Scientist: The target is the HicB-like antitoxin domain-containing protein of an archaeal toxin-antitoxin system.

Target sequence: MELQLTAVLRKEDVGGYSSVCPELEVASQGETVDEAIENLKEATELYLEGAKELGVLNEKLSEAGIEIKEGCVRKSPVLTTPIHAVMPA

Starting nanobody, numbered sequentially rather than by an antibody scheme: QVQLVESGGGLVQAGGSLRLSCAASGSPRVSFNMGWYRQAPGKQRDFLAVIKIDGSTNYADSVKGRFTISRDNAKNTAYLQMNSLKVEDTAVYYCAASVSLNFDVPYWGQGTQVTVSS

Colleague: Every structure and binding effect we discuss is computed, not measured.

Scientist: The first step makes I53→L in the nanobody's CDR2 and S100→R in CDR3. I53 grazes the target's A27 and Q29, and S100 rests on its Y47. What happens?

Colleague: Computed binding drops sharply. L53 meets A27, and R100 bonds to the target's L24, E25 and Y47. But the binder's L101 loses its backbone hydrogen bond to E25, which may matter more than the new contacts.

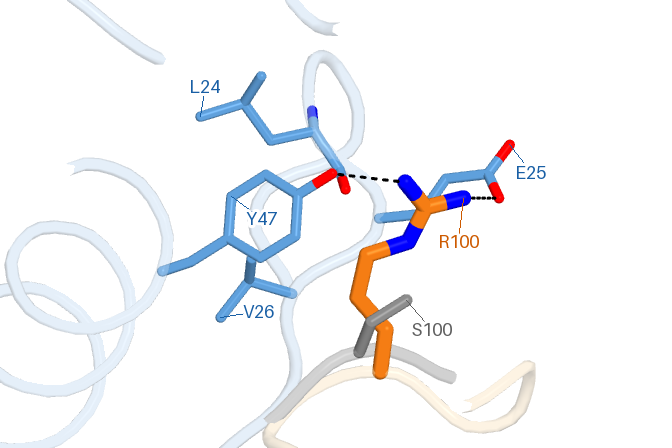
S100→R near target L24, E25, V26 and Y47, with the old side chain gray, the new orange and the target blue. The close-ups each come from a single predicted structure, whose polar contacts are dashed; the discussion ignores those that don't recur across predictions.

Scientist: What about I53→P and S100→E at those same positions?

Colleague: The pair comes out far behind in the prediction, with no reliable placement. Glutamate may repel the target's E25, and proline may distort CDR2.

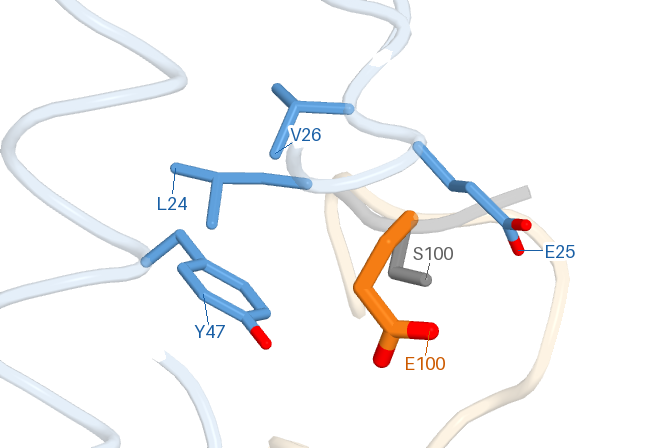
S100→E near target L24, E25, V26 and Y47.

Scientist: Next are S27→I in CDR1 and V99→Y in CDR3. S27 brushes the target's E42 and L46. V99 touches its V26, A43 and Y47 and pairs backbones with A27.

Colleague: Computed binding falls steeply. The binder's position is too uncertain to tell which mutation is responsible.

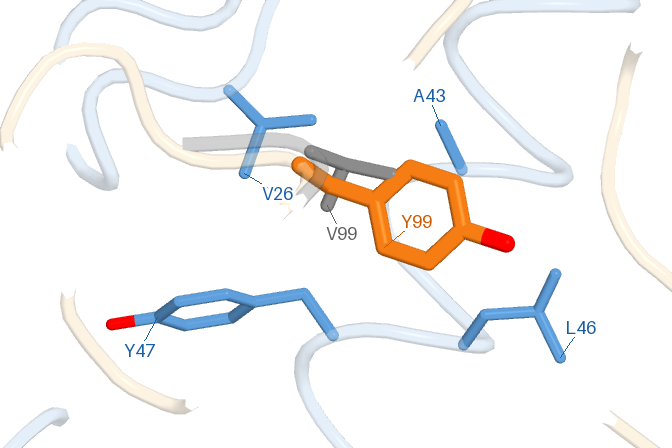
V99→Y near target V26, A43, L46 and Y47.

Scientist: And N33→H with L101→R? N33 in CDR1 has no lasting contact, while L101 lies against target E25 and A27 and pairs backbones with E25.

Colleague: That comes out behind in the prediction. H33 makes no steady contact, R101 only skims E25, and the binder's V99 loses its backbone bond to A27. Leucine probably helps hold CDR3 along this target strand.

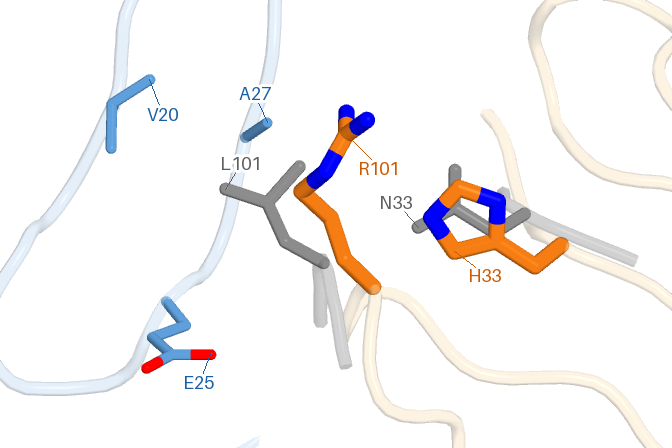
L101→R and N33→H, with target V20, E25 and A27.

Scientist: How do N102→F and V105→I fare in CDR3? N102 hydrogen-bonds to the target's E25, and V105 nestles among its Y47, G50, A51 and K60.

Colleague: Computed binding goes down. I105 additionally reaches target L54, but F102 can only lean on E25. Losing that hydrogen bond plausibly outweighs the extra packing.

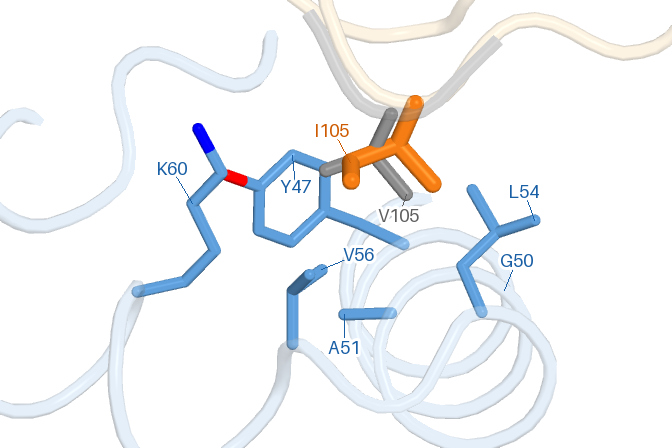
V105→I near target Y47, G50, A51, L54, V56 and K60.

Scientist: Now V30→L and S100→H. V30 in CDR1 touches the target's E42, A43 and L46, and S100 still rests on its Y47.

Colleague: Computed binding goes up, making this the working design. L30 trades L46 for N39 on the target helix. H100 contacts target E25 and Y47 and bonds to the L24 backbone, though the binder's V99 loses contact with Y47 and D104 its hydrogen bond to it. Either longer side chain could supply the gain.

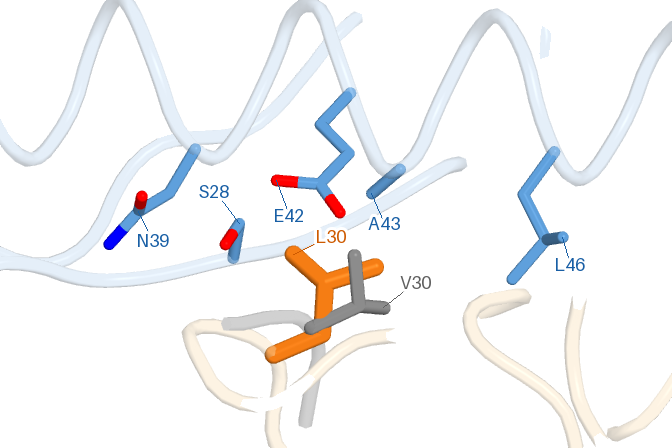
V30→L near target S28, N39, E42, A43 and L46.

Scientist: What of S27→N and L101→N? S27 now grazes only target E42, and L101 keeps its hold on E25 and A27.

Colleague: They land far behind in the prediction, without a dependable pose. Asparagine may be too polar to replace leucine against A27, though S27→N could contribute.

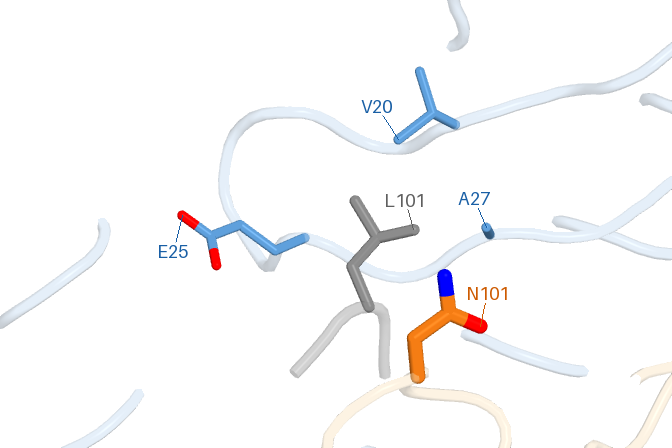
L101→N near target V20, E25 and A27.

Scientist: Then come S31→R and M34→Y in CDR1. S31 just reaches the target's Q29, and M34 has no steady contact.

Colleague: This pair comes out ahead in the prediction and joins the working design. R31 lies against Q29, Y34 stays off the target, and the binder's Q1 gains a hydrogen bond to target E53. Arginine's reach may help, or Y34 may act indirectly.

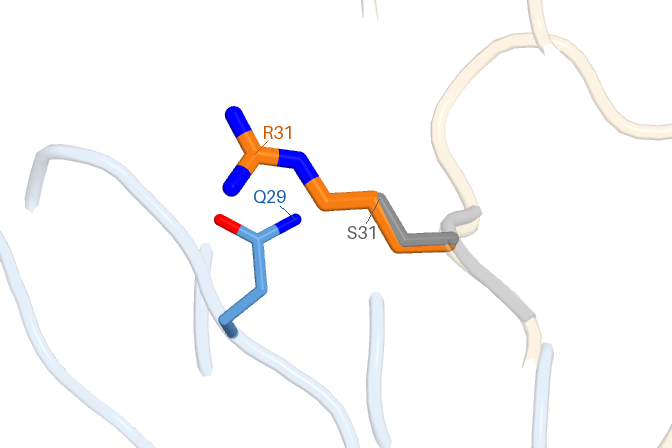
S31→R beside target Q29.

Scientist: Suppose R31→Y is combined with Y107→V in CDR3. R31 touches target Q29, and Y107 covers L46 and G50, hydrogen-bonding to their backbones.

Colleague: Computed binding declines. Y31 still meets Q29 and the binder's S27 bonds to target E42, but V107 loses contact and Q1's bond disappears. Valine is short and lacks a hydroxyl, a likely part of the cost.

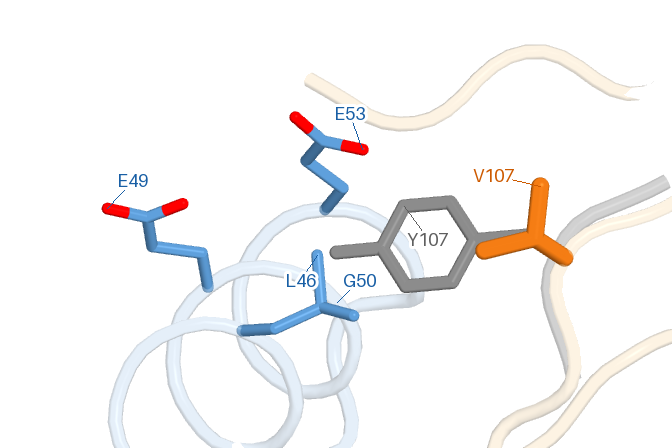
Y107→V near target L46, E49, G50 and E53.

Scientist: What about P28→S, D54→V and V99→Y? P28 in CDR1 and D54 in CDR2 have no lasting contacts. V99 touches target V26 and A43 and pairs with A27.

Colleague: The trio falls behind in the prediction. S28 meets target L46, V54 meets S18, and Y99 keeps the pairing while contacting A43, L46 and Y47. The binder's Q1, V2 and L30 lose contacts as others gain them, so the cause is unclear.

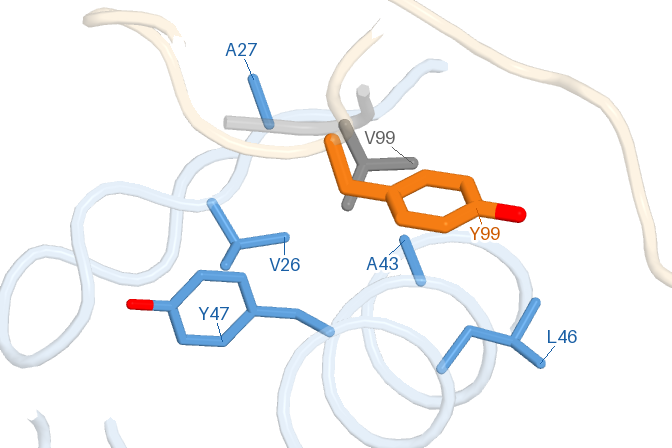
V99→Y near target V26, A27, A43, L46 and Y47.

Scientist: Now V99→Y comes with H100→S and F103→L, all in CDR3. V99 sits as before, H100 touches target L24, E25 and Y47, and F103 has no steady partner.

Colleague: Computed binding rises, and all three enter the working design. Y99 keeps the A27 pairing and covers target A43 and L46, S100 rests on Y47, and L103 stays clear. The binder's R29 and I53 gain contacts, while Q1, V2 and F32 lose some. Tyrosine may suit that hydrophobic patch, but its earlier showings suggest the accompanying mutations matter.

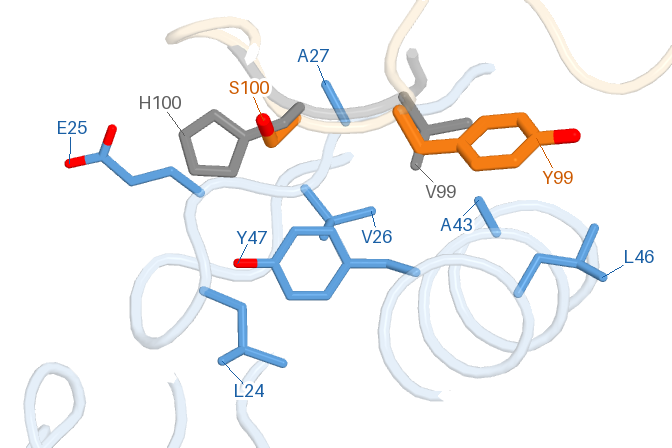
V99→Y and H100→S near target L24, E25, V26, A27, A43, L46 and Y47.

Scientist: And P106→G with Y107→R? These CDR3 residues now only brush the target's L54 and L46, respectively.

Colleague: Computed binding goes down, although R107 forms a salt bridge with target E53. G106 still grazes L54, but its flexibility may loosen the loop.

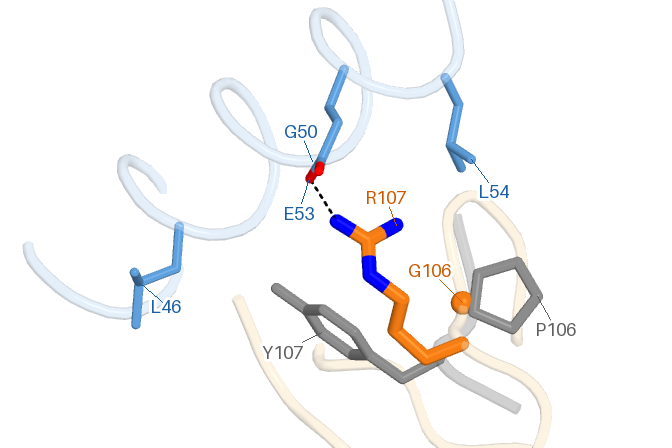
Y107→R and P106→G near target L46, G50, E53 and L54.

Scientist: Take S100→F and D104→S in CDR3. Both old residues touch the target's Y47. D104 also hydrogen-bonds to it and forms a salt bridge with K60, near the like-charged E63.

Colleague: The variant trails badly in the prediction and has no trustworthy placement. Serine cannot make that salt bridge, and phenylalanine may crowd the strand.

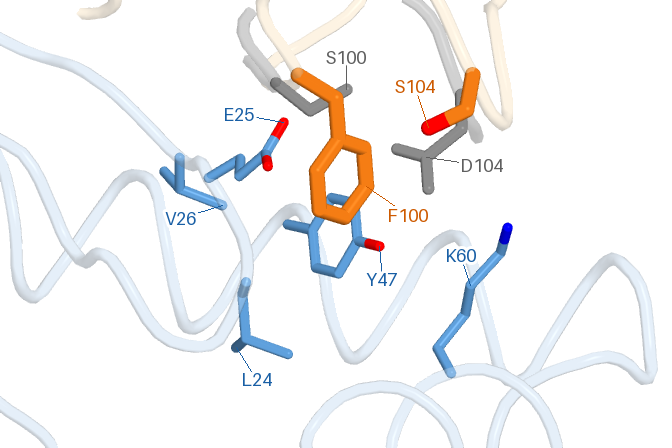
S100→F and D104→S laid onto the earlier design's pose, near target L24, E25, V26, Y47 and K60.

Scientist: What happens with Y99→K, L101→I and N102→H? Y99 covers target A43 and L46 and pairs with A27, L101 touches A27, and both L101 and N102 bond to E25.

Colleague: Computed binding plunges, leaving the pose uncertain. Lysine would put charge on a hydrophobic patch, but three strand contacts change together, so none can be singled out.

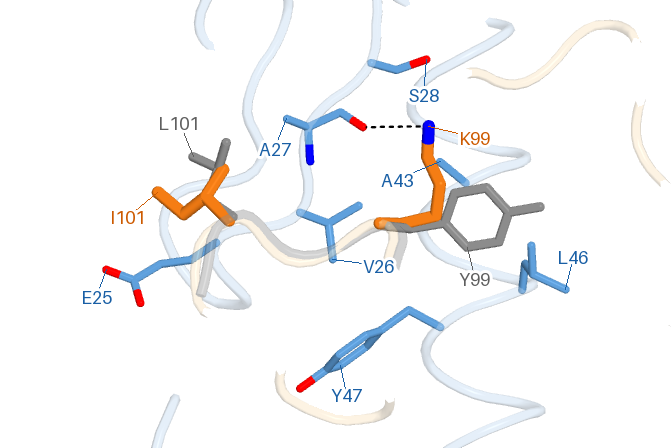
Y99→K and L101→I near target E25, V26, A27, S28, A43, L46 and Y47.

Scientist: And Y99→D with D104→E? Y99 has those same contacts, and D104 holds the target's Y47 and K60.

Colleague: They come out far behind in the prediction, again with no settled pose. Burying aspartate is probably costly, and the longer glutamate may stray toward target E63.

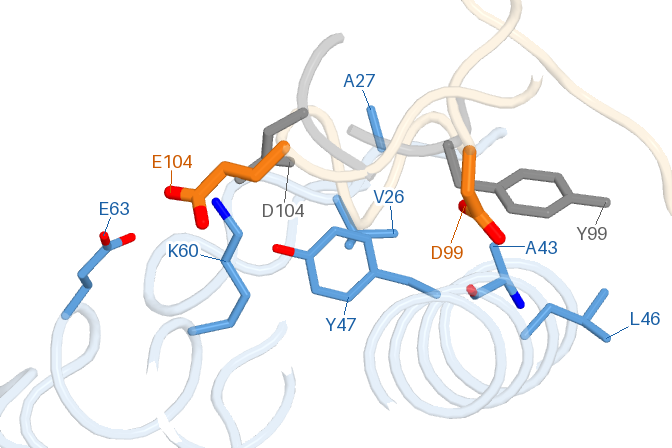
Y99→D and D104→E laid onto the earlier design's pose, near target V26, A27, A43, L46, Y47, K60 and E63.

Scientist: How about L101→I and Y107→V? L101 pairs with target E25 and touches A27, while Y107 skims L46.

Colleague: Computed binding decreases. I101 keeps the pairing but leans on E25 instead of A27, and V107 loses contact. Leucine's shape may fit better, though either mutation could be responsible.

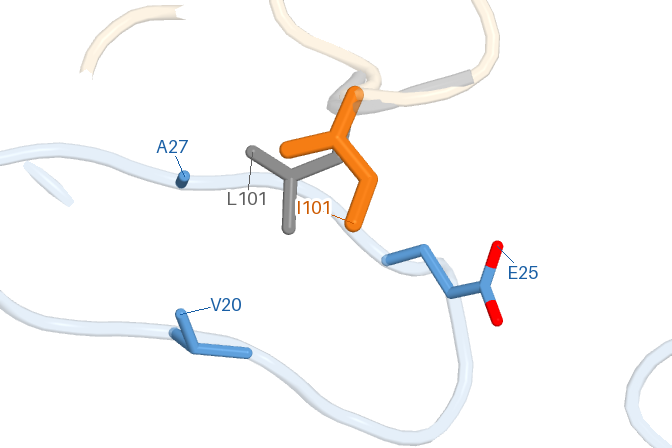
L101→I near target V20, E25 and A27.

Scientist: Which design is best overall?

Colleague: The working design carrying V30→L, S31→R, M34→Y, V99→Y and F103→L, with serine restored at 100. It comes out far ahead of the start in the prediction, with a confidently modelled interface.

Final sequence: QVQLVESGGGLVQAGGSLRLSCAASGSPRLRFNYGWYRQAPGKQRDFLAVIKIDGSTNYADSVKGRFTISRDNAKNTAYLQMNSLKVEDTAVYYCAASYSLNLDVPYWGQGTQVTVSS

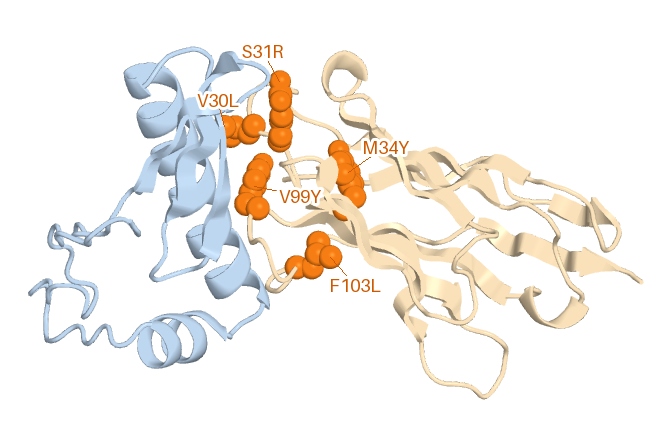
The final complex, with the target pale blue, the binder pale orange and side chains that differ from the start as orange spheres.

Scientist: So what does this target want from a binder?

Colleague: The predictions favor a CDR3 that pairs backbones with the target strand, position 99 with A27 and 101 with E25. They favor an uncharged, largely hydrophobic residue at 99, serine or histidine at 100, leucine at 101 and asparagine at 102 to bond with E25. Short, acidic D104 holds target Y47 and K60, and compact V105 fits against the helix.

In CDR1, R29 makes a salt bridge with target E42, L30 covers N39 and E42, and R31 reaches Q29. I53 in CDR2 adds hydrophobic contact at A27 and S28.

The predictions discourage charge at 99 through 101, replacing D104, and giving up P106 or Y107, even for a new salt bridge. Because mutations always come in groups, these preferences remain inferences.